The starting design is a 65-residue minibinder with two helices, set against an AraC-like ligand binding domain protein from Burkholderia oklahomensis. Every structure and outcome described here comes from computation, and none has been measured.

Target sequence: MRAEYPREHVRYWRTPLLPDADFVTATYRDHAFAPHWHDAYTIPVIEAGAERYTCRGGAYVADTGSIPVINPGEIHTGSRAAEDGWRYRVSYVPVDFIHALADEIAGTPQPAPWFRLDVIHDADLAARLVVAHRLMEASGTTALRAAADRADHARLGADLAPAGGGASASRVAGGPPWGAIPPHGWLSG

Starting design: MSESMRRKTLRFFFRLLRFWYIKNNSDDDDDEDEFEEIERELDEVWEEILEVAREVFREEERRRR

Predicted complex (target, then binder):
């Protein structure tokens, strides 16, 4: 096959402006994520193409302009849904930040938020998120970024082995059952 | 890139997260009023952010040339 696909790449980066958050800029096509989870809110914005993922017992497709959120502790996957793969920007936002935001909006202490799995398709919001993400990326992560690019960044998500996933991508194989409300620990912390 | 630009960028990102949070968690009339106010605040900052972006992204293009 004589396809002209964008090159795959991933760039893990951080900014001193938000030191507890992790950020990803990536283009994927043949890469697929085995089931895994994070201890932060996962807020991706799809810039091009489409990603298929499973979460909470369902299967979803996020295409260009989508903002598919994944809650902390939710086991999920990822692979291409479009022939050309997908390009996206991901913000892994600490629970403490989102919790403080919820408290501020409500004016009174709140439990940690749990977002519905609906794929948000909002082109204006997505465009603004992309600009903010790009600006934060430009502002400073050079040396740490280069080291992170060479280091295995399994804690954000692990690559599958080329032979179709001989190794587990995450340590959360025993995490909460999908479709169930997390009954403990996750919301406290 | 200046410290001022970094602060504006972070503030903008936080306001975007706030807007996104409310959009995902609200269907009340009171929330709609708050929603409009937050959107207005975003629009005010957006023009400053576009100016920052224009400068930063233009410089990136120059360096690639």
């Amino acid at each position: 096959m004589r396809a002209e696909y964008p090159r795959e790449h991933v760039r893990y980066w951080r900014t001193p402006l938000l030191p507890d958050a992790d950020f990803v800029t990536a283009t994927y096509r043949d890469h697929a994520f085995a089931p895994h989870w994070h201890d932060a809110y996962t807020i991706p914005v799809i810039e091009a193409g489409a990603e298929r993922y499973t979460c909470r017992g369902g299967a979803y497709v996020a295409d260009t302009g989508s903002i598919p959120v994944i809650n902390p502790g939710e086991i999920h996957t990822g692979s291409r849904a479009a022939e050309d793969g997908w390009r996206y920007r991901v913000s892994y936002v600490p629970v403490d930040f989102i919790h403080a935001l919820a408290d501020e909006i409500a004016g009174t202490p709140q439990p940690a938020p749990w977002f519905r799995l609906d794929v948000i398709h909002d082109a204006d919001l997505a465009a603004r998120l992309v600009v903010a993400h790009r600006l934060m990326e430009a502002s400073g992560t050079t040396a740490l970024r280069a080291a992170a690019d060479r280091a295995d960044h399994a804690r954000l998500g692990a690559d599958l082995a080329p032979a179709g996933g001989g190794a587990s991508a995450s340590r959360v194989a025993g995490g909460p059952p999908w479709g169930a409300i997390p009954p403990h620990g996750w919301l406290s912390g | 890139m200046s410290e001022s630009m970094r602060r504006k960028t972070l503030r903008f990102f936080f306001r975007l997260l706030r807007f996104w949070y409310i959009k995902n968690n609200s269907d009340d009339d009171d929330d709609e009023d708050e929603f409009e106010e937050i959107e207005r605040e975003l629009d005010e900052v957006w023009e400053e952010i576009l100016e920052v972006a224009r400068e930063v992204f233009r410089e990136e293009e120059r360096r690639r040339r």

The binder's first helix makes most of the contacts. Its Phe13, Leu16, Trp20 and Tyr21 lie on a largely hydrophobic surface that includes target Ile105, Phe115, Leu125, Leu129 and Ala132. The second helix runs along target Arg128, Val131, Arg134 and Leu135. Each new design is made from the best one so far, which we'll call the template.

We begin with F57L, in the second helix, where the binder's Phe57 rests against target Arg134 and Leu135. Against the template, this replacement is predicted to leave a far poorer binder. Leu57 finds no lasting contact, the pose shifts, and binder Val52 loses target Leu135. Leucine is hydrophobic too, but it may lack the reach and flat face of the ring.

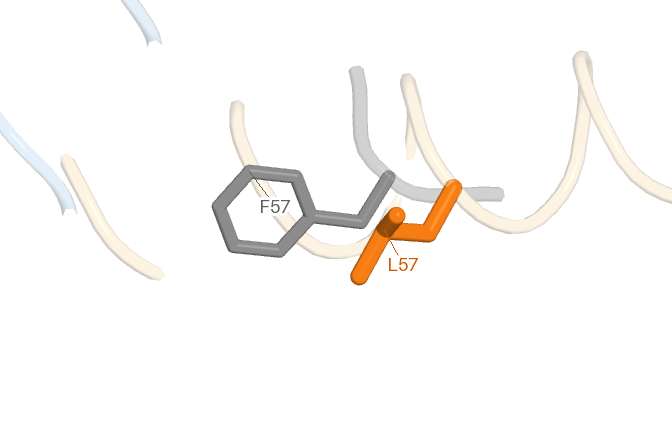
F57L with the old binder laid onto the new pose, old side chain gray and new orange; target residues, blue in these close-ups, are too distant to appear here. The close-ups each come from a single predicted structure, whose polar contacts are dashed; a bond that most other predictions lack is treated as absent in the text.

F57Y adds a hydroxyl to that same ring beside target Arg134 and Leu135. All told, this variant is expected to bind much more weakly. The binder has no reliable pose, so there are no new contacts to read. Aromatic character alone seems insufficient, perhaps because the hydroxyl is hard to accommodate.

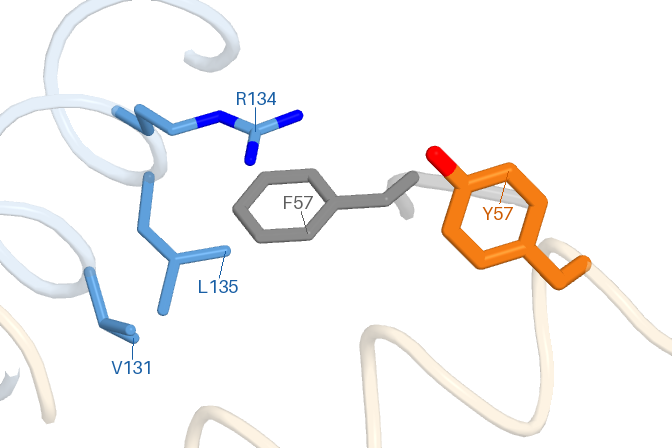
F57Y laid onto the earlier pose, with target Val131, Arg134 and Leu135.

L17A shortens the binder's Leu17, a first-helix residue that only grazes target Ile43 and Leu101. So here's the deal with this variant: it is predicted to bind far worse. No dependable pose emerges. Such light contacts don't explain the loss, though leucine may fill space or support neighboring side chains in a way alanine cannot.

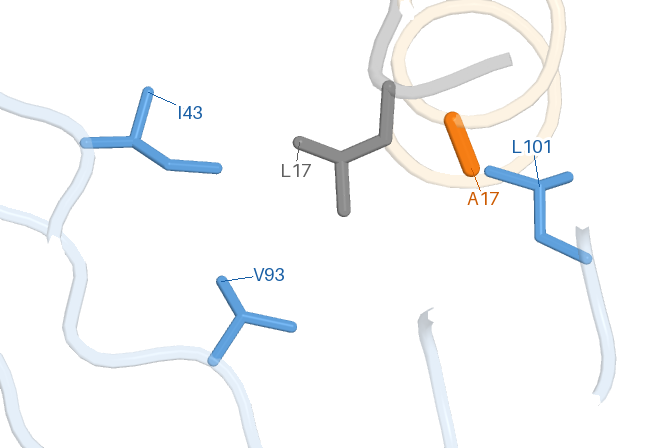
L17A laid onto the earlier pose, with target Ile43, Val93 and Leu101.

L10M changes a first-helix leucine that sits against Leu17 and Leu18 in a target loop. If it is introduced, the computed verdict for binding is improvement, and this design becomes the template. Met10 keeps target Leu17 but lets go of Leu18. The contacts offer no clear reason for the gain, although a flexible, unbranched side chain might fit the loop more comfortably.

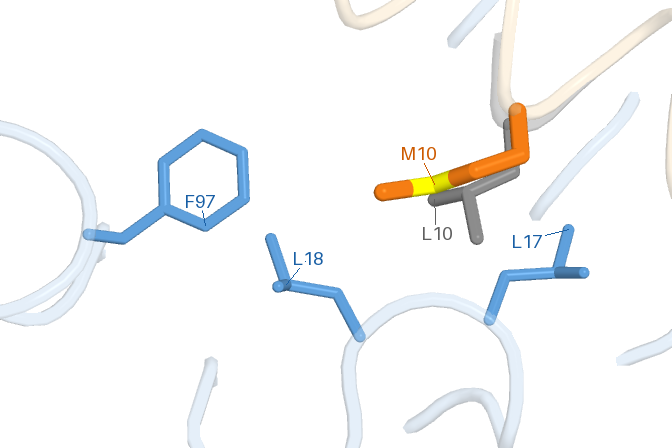
L10M, with target Leu17, Leu18 and Phe97.

N24D puts a charge at the end of the first helix, where the binder's Asn24 touches target Phe115 and Ile120. Modelled binding is severely impaired. Asp24 keeps Phe115, loses Ile120, and both touches and makes backbone hydrogen bonds to target Arg116 and Leu117. Meanwhile, binder Asn25 loses target Phe115. In this pose, the new bonds may not repay the cost of partly burying a charge.

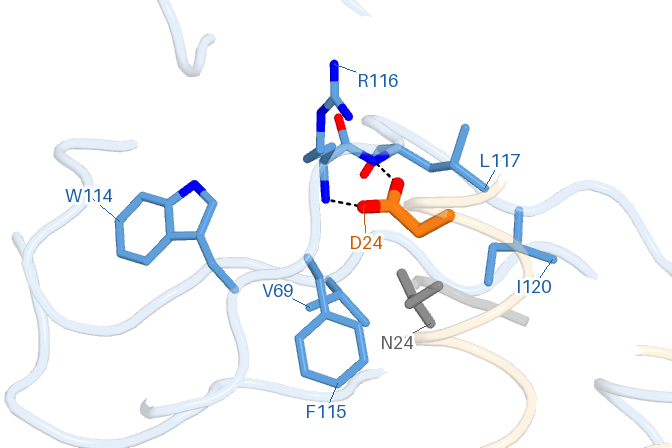
N24D, with target Val69, Trp114, Phe115, Arg116, Leu117 and Ile120.

D43M replaces the second-helix aspartate that forms a salt bridge with target Arg128. Compared with the template, the result is predicted to be a much poorer binder. It settles into no trustworthy pose. Methionine cannot pair with arginine's charge, which suggests the salt bridge helps hold this helix in place.

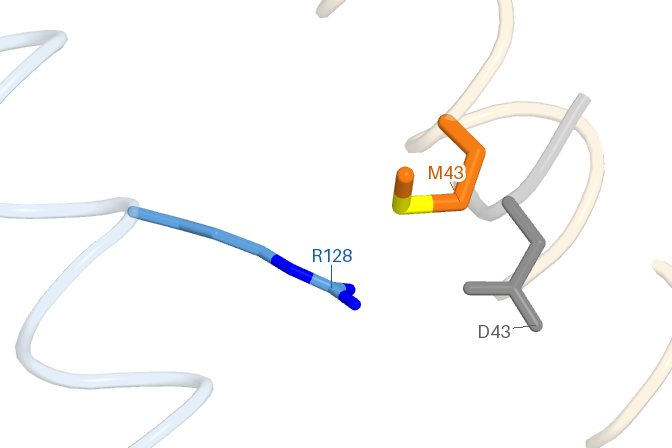
D43M, with target Arg128.

E34Y and W46Q arrive together in the second helix. The binder's Glu34 just brushes target Ile105, while Trp46 leans on target Arg128 and Val131. All told, the variant is predicted to bind more strongly, and both replacements join the template. Tyr34 has no consistent contact, whereas Gln46 hydrogen-bonds to Arg128, which binder Leu42 now touches too. A smaller polar neighbor may suit that arginine, but this design cannot divide the credit.

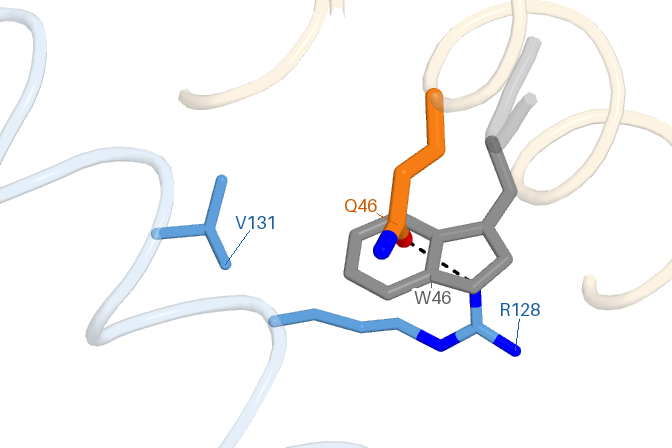
W46Q, with target Arg128 and Val131.

F12M and F57Q exchange an aromatic ring in each helix. The binder's Phe12 covers target Arg128, Val131 and Ala132, and Phe57 covers target Val131, Arg134 and Leu135. This variant is expected to bind far worse. Met12 keeps Val131 and Ala132, Gln57 holds nothing steadily, and the salt bridge from binder Glu60 to target Arg134 disappears. Either replacement could be responsible, though the earlier results at position 57 cast suspicion on F57Q.

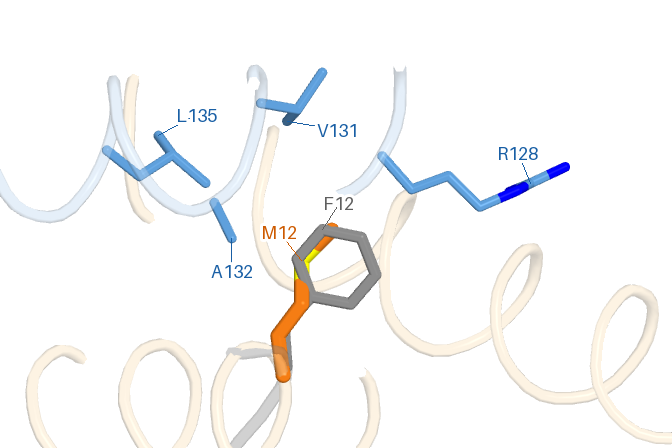
F12M, with target Arg128, Val131, Ala132 and Leu135.

Another design combines Y21K and V56W. The binder's Tyr21 lies among target Ala102, Ile105, Pro113 and Phe115, and Val56 meets target Leu135. The computed verdict for binding is heavy impairment, with no convincing pose. Lysine brings a charge to a hydrophobic patch, and tryptophan may crowd a spot that valine fits, but their effects can't be separated.

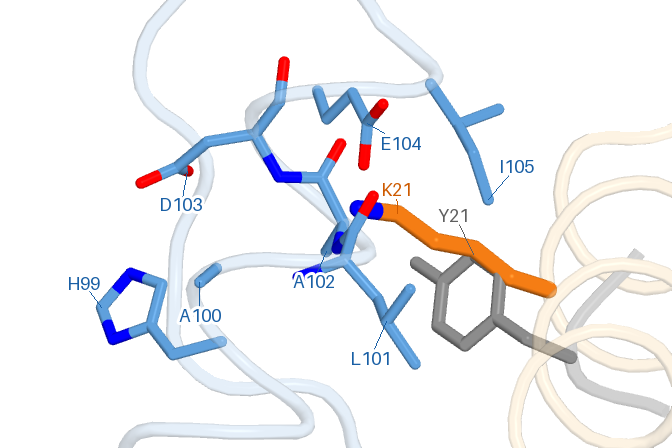
Y21K laid onto the earlier pose, with target residues His99 through Ile105.

Q46W puts tryptophan back where the binder's Gln46 hydrogen-bonds to target Arg128, leaving Tyr34 in place. Predicted binding is impaired. Trp46 returns to Arg128 and Val131, but the hydrogen bond goes, as do the contacts of binder Phe12 with Val131 and binder Leu42 with Arg128. This isolates a benefit of glutamine, which plausibly offers a polar partner while leaving its neighbors room to pack.

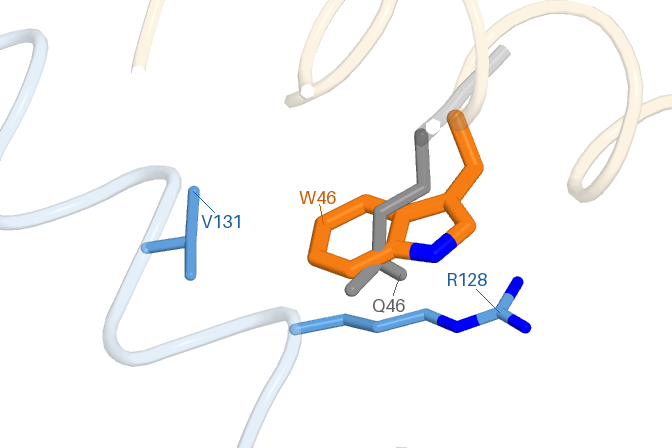
Q46W, with target Arg128 and Val131.

N24D now goes into the updated template, where the binder's Asn24 still touches target Phe115 and Ile120. The replacement is predicted to leave a far poorer binder. This time no reliable pose is found, consistent with a charge being unwelcome so close to those hydrophobic side chains.

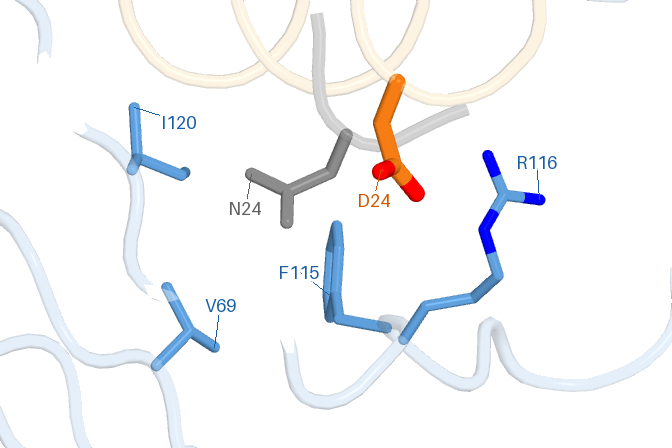
N24D, with target Val69, Phe115, Arg116 and Ile120.

F19M and E60S alter the binder's Phe19, which rests on target Leu125, and Glu60, which pairs with target Arg134. Altogether, the variant is expected to bind much more weakly. Met19 keeps Leu125, but Ser60 has no stable partner, and binder Ala53 and Val56 come away from target Leu135. Losing the salt bridge may loosen this end of the second helix, although F19M could also contribute.

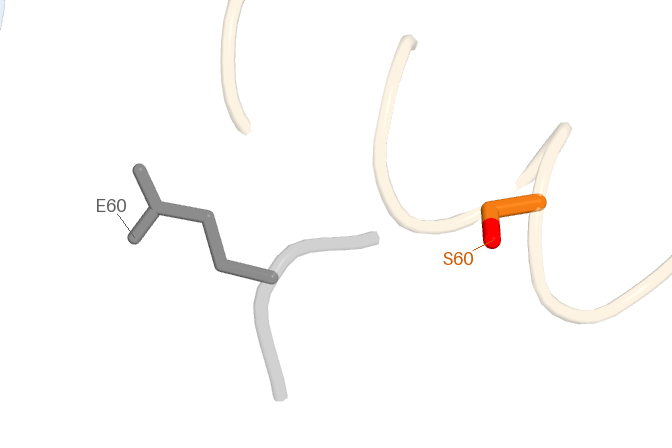
E60S with the old binder laid onto the new pose and no target residue near enough to draw.

S4R and R18I both fall in the first helix. The binder's Ser4 has no regular contact, while Arg18 lies across target Leu101 and Ile105. Here's the deal with this pair: it is predicted to bind better, and both replacements enter the template. Arg4 remains unengaged, but Ile18 adds target Ile98 and Ala102 to the old contacts. The pose shifts, bringing binder Met1 onto target Leu135 and drawing binder Phe12 off target Arg128 and Val131. Isoleucine probably suits this greasy patch better than arginine, though neither replacement is tested alone.

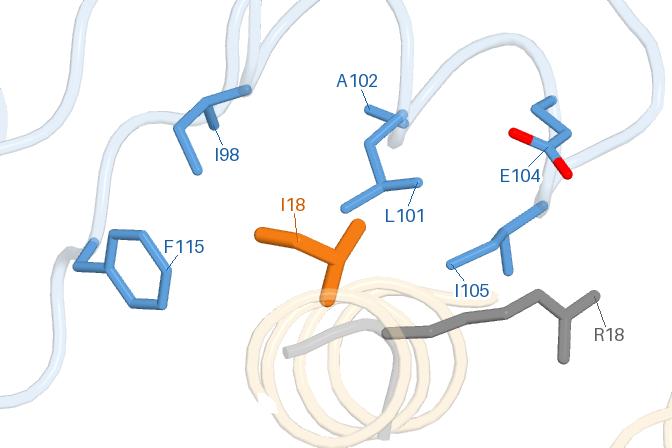
R18I, with target Ile98, Leu101, Ala102, Glu104, Ile105 and Phe115.

E32K reverses the charge of the binder's Glu32, a second-helix residue with no persistent target contact. The computed verdict for binding is essentially no change, so the template stays. Lys32 makes no steady contact either, which likely explains the indifference.

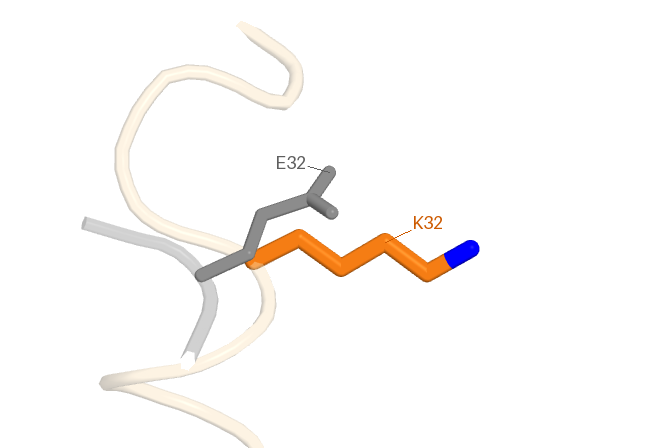
E32K, with no target residue close enough to draw.

N24D returns in the shifted pose, where the binder's Asn24 no longer has a steady contact. Modelled binding is roughly preserved, and the template keeps its asparagine. Asp24 forms a salt bridge with target Arg116, while binder Trp20 loses target Leu117. The charge seems tolerable once this position is clear of target Phe115 and Ile120, yet the new bridge brings no net gain.

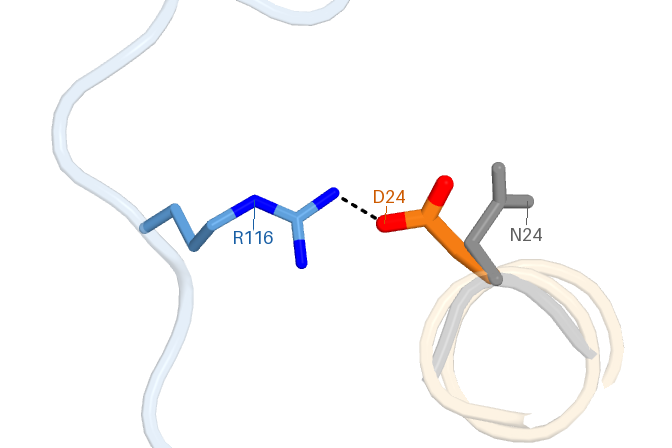
N24D, with target Arg116.

I18K and F19M change neighbors in the first helix. The binder's Ile18 nestles among target Ile98, Leu101, Ala102 and Ile105, and Phe19 now touches Ile105 as well. Against the template, the pair is predicted to leave a far poorer binder. Lys18 retains only Leu101 and Ile105, as arginine once did, Met19 turns to target Leu125, and the pose moves again. This fits a preference for a hydrophobic residue at position 18, but F19M may share the blame.

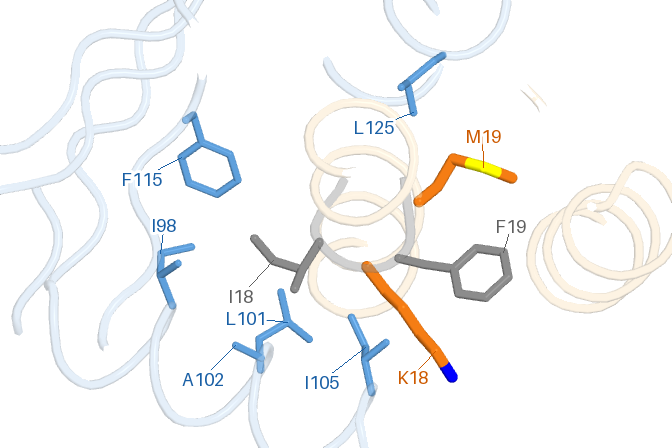
I18K and F19M, with target Ile98, Leu101, Ala102, Ile105, Phe115 and Leu125.

The best design overall carries S4R, L10M, R18I, E34Y and W46Q. It has a confidently modelled interface and is predicted to bind far better than the starting design.

Final design: MSERMRRKTMRFFFRLLIFWYIKNNSDDDDDEDYFEEIERELDEVQEEILEVAREVFREEERRRR

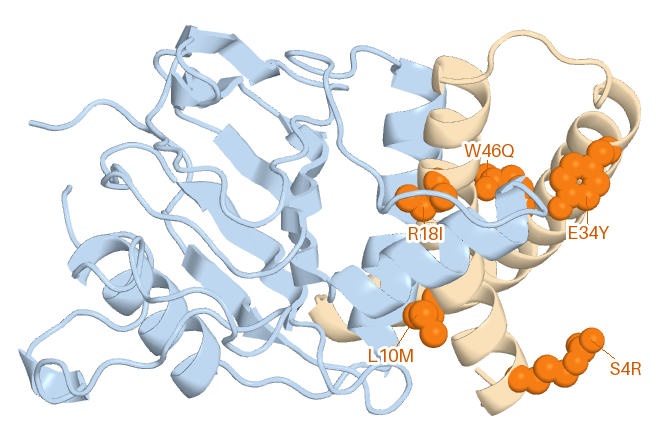
The final complex, with the target pale blue, the binder pale orange and the side chains that differ from the start as orange spheres.

For this target, the predictions favor a first helix with a broad hydrophobic face. In the final model, binder Phe13 lies against target Leu129, Ala132, His133 and Met136, while Phe14 reaches target Phe23, Ile43 and Val93. Binder Trp20 covers target Leu117, Ile120 and Leu125, and Tyr21 meets the target loop from Pro113 to Phe115. Among the binder positions varied, the results support methionine at 10, leucine over alanine at 17 and, from paired replacements only, isoleucine at 18 facing target Leu101 and Ile105.

On the second helix, the predictions favor aspartate at 43 and glutamine at 46 beside target Arg128, and phenylalanine at 57 against target Val131, Arg134 and Leu135. Binder Glu60, paired with target Arg134, looks worth keeping. So does Tyr34, which ends up hydrogen-bonding to the backbone of target Glu104 and Ile105, though neither position is varied alone.

The predictions discourage replacing binder Phe57, even with similar residues, removing the salt bridge to target Arg128, or restoring tryptophan at binder position 46. Charge looks risky against the target's hydrophobic patches and harmless at binder position 32, away from the interface. At binder position 24, its cost appears to depend on the pose.